Mutating a nanobody against a restriction endonuclease S subunit

A binder at this site had to meet aromatic rings, leucines, amides and charged side chains side by side, and pay for any water it displaced from the polar groups. The target was restriction endonuclease subunit S from Mycoplasmopsis felis, possibly a single domain of it, and the binder was a 113-residue nanobody. All structures and changes in binding described here were computed, and none was measured.

Target: MKKVLVPRVRFKGFDEVWEQDNIGEVFELTRGEVLSQRKIRNKKMGEYIYPVFSSQTLNNGLLGFYNNFLFKNSITWTTDGANAGTVLYRDGLFYATNVCGVMLQKTSIKPSSYFAHEINVKVKRHVIKAGNPKLMINVLREVLINFSKNKLLSFPVKEKNKRFRP

Starting nanobody: DVQLQASGGGSVQAGGSLRLSCVASQNILNIKNMGWYRQVPGSQRERVALINSRITDYAGSVEGRFTISRDNAKNSIYLQMNNLKPEDSAVYYCRAIKGTDYWGQGTQVTVSS

Co-folded model of the target and the binder:
């Protein structure tokens, strides 16, 4: 059930209606597919132009390049390992391995860097840190995210005339 | 090993339509990624449209005018090209990815003003 939120910050002559829902109701949660390291190239060459993302990553999660893709314009998260709970938006066509989670568009709400940042911040406290760090998918799907019906939250918001009321 | 045969090219006037077909020698359910590329003499081959089981993707220059589709029963993909422009003139190639790249021989599209 969606919750309607009223923002504390308003522009004159403009009302925003905020909604809240579980990640699993807004996005489809899935995984990538198995890919052998030997099939991945260290840099773009020929048709090997699609970035590959996995769970143990340097360089913002870029593992290399492949000649195939699985997803487009979606959010990834690392499920386990030292970087568990790392949530990033991936613009364009990409491949993800079976240890990389992917959040796909399921409603009119598009995956975006805004949602990736919100989710990244919110999931940190849910990463189990004993032994091999893990972010449990059943916990992730229940995390609440906020969105506005008046505009899509797919770009950085320039703040102007900020005012906080104590 | 996958063999691809492209067809449906021809000559049309600007504003016209063509439908390209690409038939694969294998069941395309086993081929996750397929697409259409085009090349004019003296230029690099450029991506036109891609399709897999979840998504389609188009080059900006053709979005809204071209539609890629897939018919698993006929082991084929198609490119419906509407509102054709002279700059769409090229040899069109279909591509399939199954571990490695497979390319069709191409079909010529010529759009006159």
């Amino acid at each position: 059930m969606k919750k309607v939120l009223v923002p504390r910050v308003r522009f004159k002559g403009f009302d925003e209606v905020w909604e809240q829902d579980n990640i699993g109701e807004v996005f489809e949660l899935t995984r990538g597919e198995v890919l052998s390291q030997r099939k991945i190239r260290n840099k773009k060459m020929g048709e090997y132009i699609y970035p590959v993302f996995s769970s143990q990553t340097l360089n913002n999660g870029l593992l290399g390049f492949y000649n195939n893709f699985l997803f487009k314009n979606s959010i990834t998260w690392t499920t386990d390992g030292a970087n568990a709970g790392t949530v990033l938006y991936r613009d364009g066509l990409f491949y993800a391995t079976n240890v990389c989670g992917v959040m796909l568009q399921k409603t009119s709400i598009k995956p975006s860097s805004y949602f990736a940042h919100e989710i990244n911040v919110k999931v940190k406290r849910h990463v189990i840190k004993a032994g091999n760090p893990k972010l449990m998918i059943n916990v992730l799907r229940e995390v609440l995210i906020n969105f506005s019906k008046n505009k899509l939250l797919s770009f950085p918001v320039k703040e102007k005339n900020k005012r906080f009321r104590p | 090993d996958v063999q691809l045969q492209a067809s449906g090219g021809g000559s049309v006037q600007a504003g016209g339509s063509l439908r390209l077909s690409c038939v694969a020698s294998q069941n395309i359910l086993n081929i996750k990624n397929m697409g259409w590329y085009r090349q004019v003499p003296g230029s690099q081959r450029e991506r036109v449209a891609l399709i897999n089981s979840r998504i389609t993707d188009y080059a900006g220059s053709v979005e809204g005018r071209f539609t890629i589709s897939r018919d698993n029963a006929k082991n084929s993909i198609y490119l419906q090209m509407n509102n054709l422009k002279p700059e769409d003139s090229a040899v069109y190639y279909c591509r399939a990815i199954k571990g490695t790249d497979y390319w069709g021989q191409g079909t010529q599209v010529t759009v006159s003003s």

Numbering ran sequentially along each chain, with no antibody scheme. The site combined loop residues of the target (E33, E47 and N67 to F69) with strand residues (Y50, L70 to K72 and L93). Each variant carried one mutation and was compared with the template, the best design up to that point.

1. N33F replaced an asparagine in the binder's CDR1 that lay against target N68 and F69, hydrogen bonding to N68 and to the backbone of F69. Against the starting design, the predicted advantage in binding went to the variant. The phenylalanine gave up the hydrogen bonds but still packed against both residues. The pose shifted: binder L50 reached target Y50 and binder N52 bonded to the F69 backbone, while some CDR2 contacts with target F71 and K72 were lost. A ring probably covered this partly aromatic surface better than a small amide did. N33F entered the template.

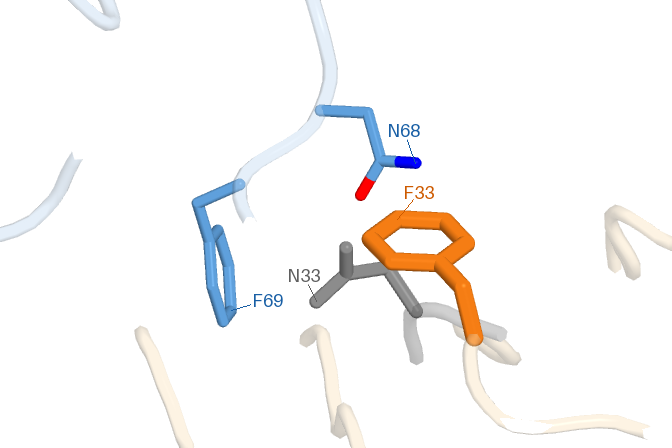
Binder N33F beside target N68 and F69, with the old side chain in gray, the new one in orange and the target's residues in blue. Dashes in these pictures mark polar contacts in a single prediction; the text counts only contacts that most of the models share.

2. K32N changed the neighboring CDR1 residue, a lysine that formed a salt bridge with target E33. Binding-wise, the variant was predicted to be improved. N32 hydrogen bonded to target N67, packed against N68 and also bonded to N68 through its own backbone. The pose moved again, bringing binder F33 onto target Y50 and binder R54 to target E33 and L70, though binder L50 and D57 lost some contacts. The short amide seemed to suit the target's asparagines, and with R54 taking over the salt bridge, the lysine was perhaps dispensable. K32N was carried forward.

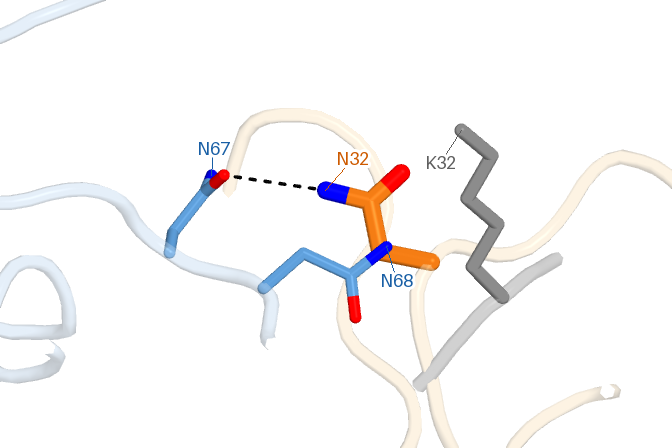
Binder K32N with target N67 and N68, the old binder laid onto the new pose.

3. S53R put an arginine in CDR2, where the serine had made no steady contact with the target. The modelled complex bound less tightly than the template's. R53 did form a salt bridge with target E33, but the pose shifted and binder N32 lost its hold on target N67 and N68. Binder D57 picked up contacts with target Y50 and F69. Another charge aimed at a glutamate that already had a partner apparently did not repay the disruption of CDR1. S53 was kept.

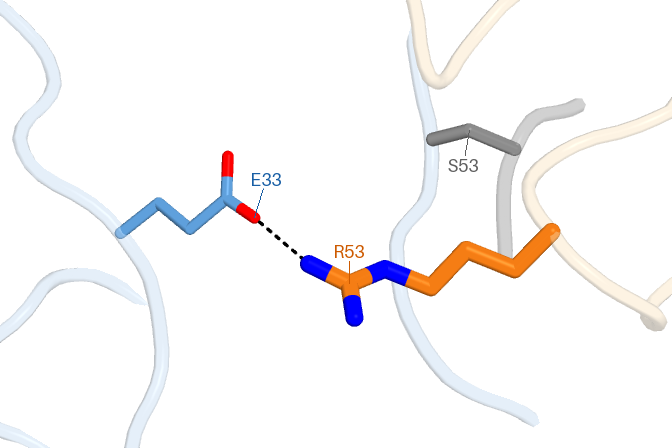
Binder S53R with target E33.

4. N32L exchanged the binder asparagine that bonded to target N67 and N68 for a nonpolar residue of similar size. The mutation was predicted to make the nanobody bind much worse. L32 only grazed target N68 and L70. In the altered pose, binder F33 left target Y50, and binder N52 lost its bond to N68 and its packing against F69. Leucine has no side-chain donor or acceptor, which probably left this polar stretch of loop poorly matched. The template stood.

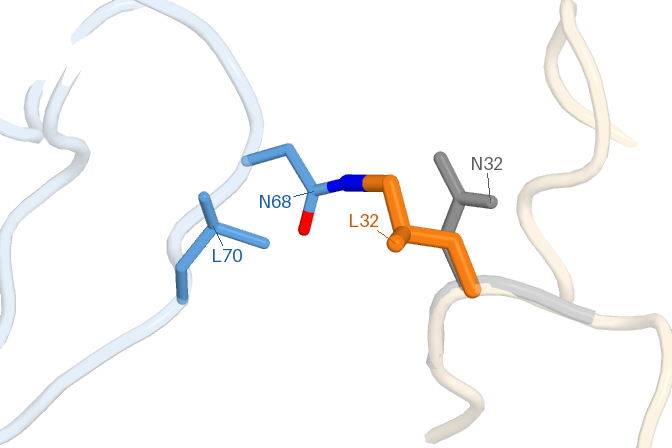
Binder N32L with target N68 and L70, the old binder laid onto the new pose.

5. T100G removed the side chain of a CDR3 threonine that only brushed target E47. Under this mutation, predicted binding was better. The glycine had just as little contact with E47, so the position's own contacts did not explain the gain. Elsewhere, binder D101 no longer sat close to the like charge of target E47, and binder I55 gained packing against target L70. Glycine's backbone freedom may have let CDR3 relax away from the repulsion. T100G joined N33F and K32N in the template.

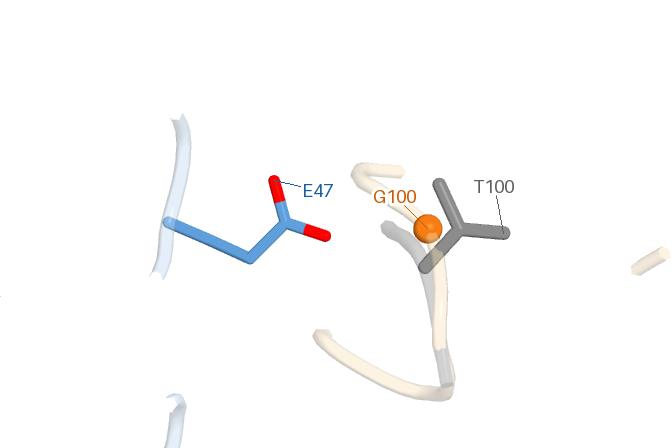
Binder T100G with target E47.

6. S53R was tried on the updated template, again replacing a binder serine with no steady target contact. The predicted binding outlook was strongly negative. This time the arginine found no steady partner, while the backbone bond from binder N32 to target N68 and the packing of binder I55 against target L70 both disappeared. With or without a salt bridge, then, R53 came with a weakened contact at N32, suggesting that its bulk or charge unsettled the neighboring loop. The mutation was dropped.

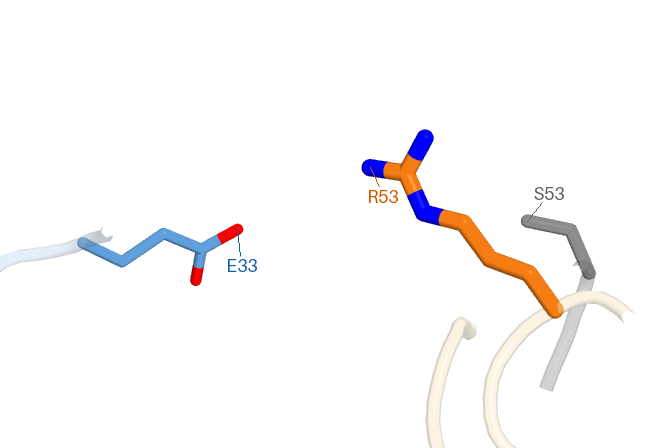
Binder S53R with target E33, the old binder laid onto the new pose.

7. F33K substituted lysine for the binder ring that rested on target Y50, N68 and F69. Compared with the template, the variant was at a large predicted disadvantage. It could not be placed on the target with confidence, so no new contacts could be assigned. Plausibly, a flexible chain could not replace the ring's flat surface, and its charge was costly to bury there. F33 stayed.

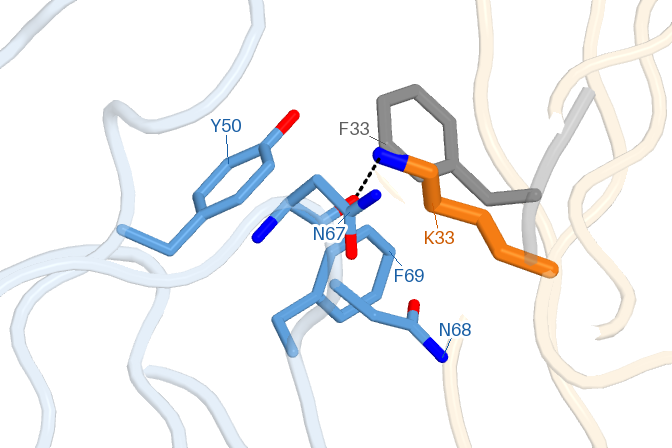
Binder F33K with target Y50, N67, N68 and F69.

8. R54L altered the CDR2 arginine that paired with target E33 and lay against target L70. In predicted binding, the variant was severely impaired. Leucine kept the L70 contact but could not form the salt bridge. Binder N32 also lost its backbone bond to target N68, and binder I55 came away from target K72. Nonpolar packing alone appeared insufficient at a position that had supplied the countercharge for E33. The template was unchanged.

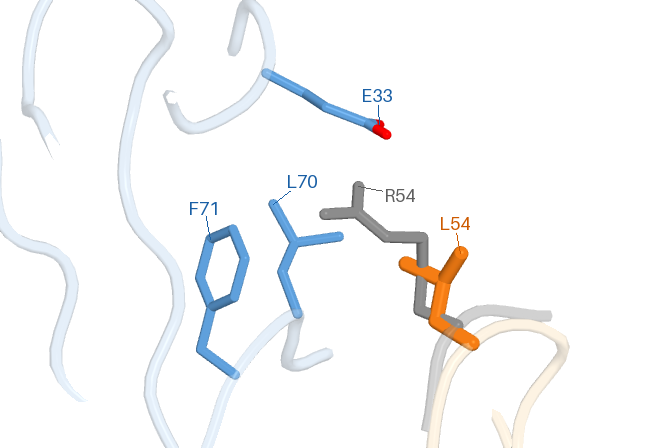
Binder R54L with target E33, L70 and F71.

9. N52L replaced a CDR2 asparagine that hydrogen bonded to target N68 and the F69 backbone while packing against F69. The complex was predicted to be far weaker than the template's. No reliable binding geometry emerged. Leucine might have packed beside an aromatic ring, but it could supply neither hydrogen bond, and those bonds probably helped hold CDR2 in register with the target. N52 was retained.

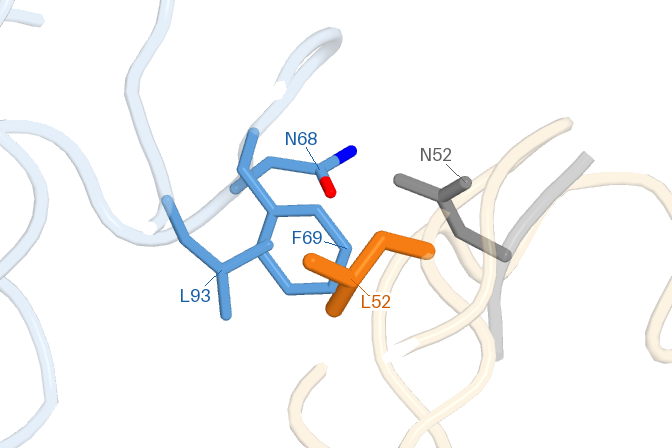
Binder N52L with target N68, F69 and L93, the variant laid onto the earlier design's pose.

10. I97L swapped a CDR3 isoleucine, packed against target E47 and N67, for its isomer. This was predicted to make the nanobody bind worse. L97 touched the same residues, but binder D101 moved back near target E47, and binder I55 lost target L70, reversing the changes seen with T100G. Isoleucine's branch next to the backbone may have helped shape CDR3 so that the acids stayed apart. I97 remained.

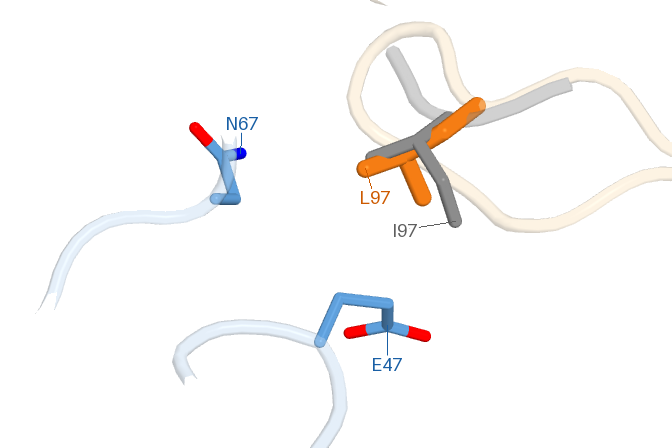
Binder I97L with target E47 and N67.

11. F33N restored the binder's original asparagine in place of the ring contacting target Y50, N68 and F69. With this reversion, computed binding was much worse. N33 bonded to the backbone of target N67 and still touched F69, but no longer packed against Y50 or N68. Binder N32 lost its own bond to the N67 backbone, and binder I55 lost target L70. The hydrogen bond had in effect passed between neighbors while packing surface was given up, a likely reason for the loss. The template kept F33.

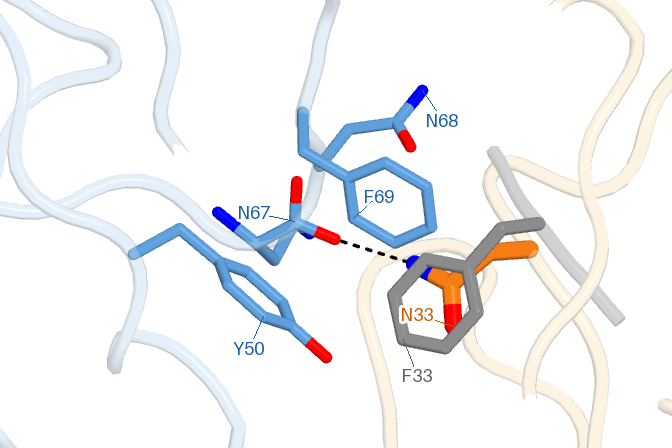
Binder F33N with target Y50, N67, N68 and F69.

12. R54T placed a short polar residue where the binder arginine had reached target E33 and L70. The outlook for binding, as modelled, was very unfavorable. T54 made no steady contact, and binder N32 lost its hydrogen bonds to target N67 and N68. A salt bridge gained between binder R95 and target E47 did not compensate. Taken with R54L, this suggested that the position needed positive charge and the length to deliver it. R54 stayed.

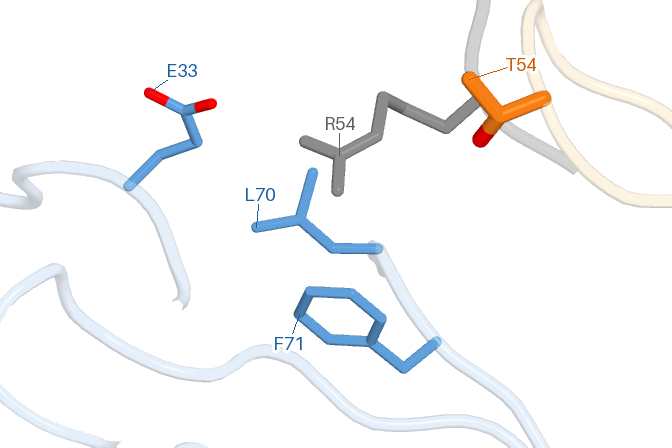
Binder R54T with target E33, L70 and F71.

13. G99N added an amide side chain to a CDR3 glycine that lay only loosely against target E47 and N67. Variant against template, predicted binding was about a tie. N99 merely skimmed E47, and no other contact changes were noted. The position seemed peripheral enough to accept an asparagine without profiting from it. The template kept its glycine.

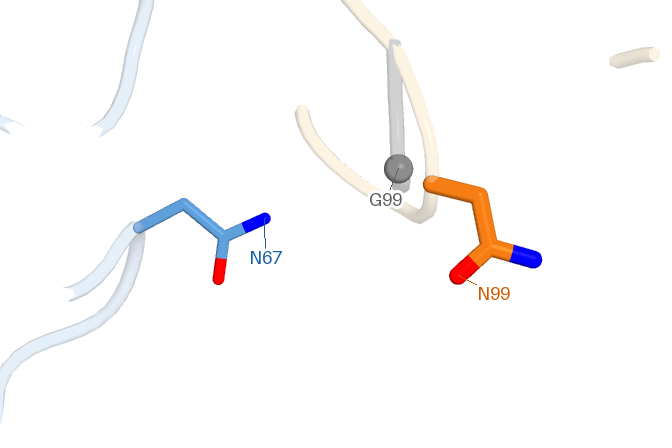
Binder G99N with target N67.

14. F33Q put a longer amide in place of the binder phenylalanine that covered target Y50, N68 and F69. The variant's binding was predicted to be greatly impaired. Q33 bonded to target N68 and the N67 backbone and packed against F69, but missed Y50. Binder N32 lost its bonds to N67 and its packing against N68, while binder R54 gained target F71 and binder R95 paired with target E47. Like asparagine, glutamine seemed to compete with N32 for polar partners while offering less nonpolar surface than the ring. It was not adopted.

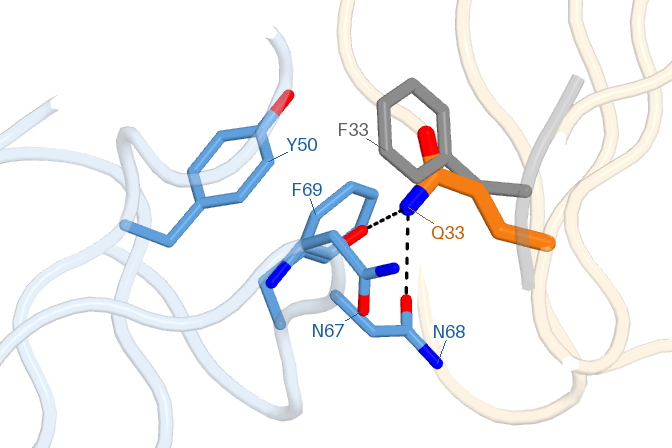
Binder F33Q with target Y50, N67, N68 and F69.

15. N32L was revisited on the template containing G100, where the binder asparagine bonded to both the side chain and backbone of target N67 and bonded to and packed against N68. The variant was expected to bind far less tightly than the template. L32 made only glancing contact with those residues, binder D101 again approached target E47, and binder I55 lost target L70. The result on both templates pointed to a need for hydrogen bonding at this position. N32 was kept.

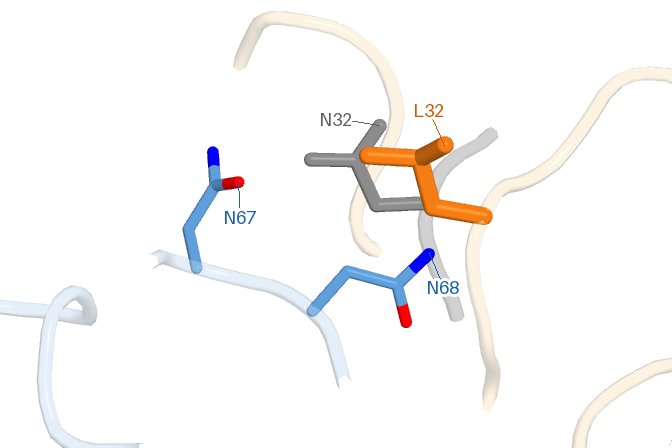
Binder N32L with target N67 and N68.

The best design overall was variant 5, carrying K32N, N33F and T100G. It was predicted to bind far better than the starting nanobody, and its interface was modelled with confidence.

Final nanobody: DVQLQASGGGSVQAGGSLRLSCVASQNILNINFMGWYRQVPGSQRERVALINSRITDYAGSVEGRFTISRDNAKNSIYLQMNNLKPEDSAVYYCRAIKGGDYWGQGTQVTVSS

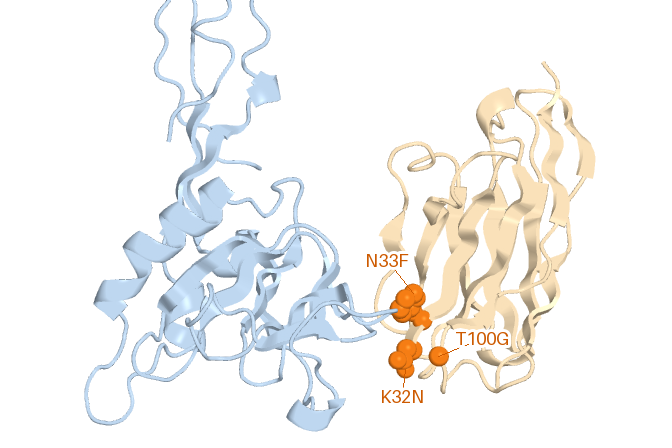
The whole final complex, with the target in pale blue, the binder in pale orange and the side chains that differ from the start as orange spheres.

The predictions favored a binder centered on the target's N67 to K72 stretch. They preferred small amides at binder positions 32 and 52, bonding to target N67, N68 and the F69 backbone, with an aromatic ring at binder position 33 spanning target Y50, N68 and F69. Binder position 54 called for a long, positive side chain to reach target E33. In CDR3, isoleucine was favored at 97 and glycine at 100, possibly because they kept binder D101 away from target E47, while 99 tolerated either glycine or asparagine. Binder L50, I55, T56 and D57 completed the modelled interface along target F69 to K72 and L93, including a salt bridge from D57 to K72, but were never mutated.

The changes to avoid, according to the predictions, were leucine in place of binder N32, N52 or I97, an amide or lysine in place of F33, a shorter uncharged residue in place of R54, and arginine at 53. New salt bridges and hydrogen bonds did not improve predicted binding when they came at the expense of binder N32's contacts with the target loop.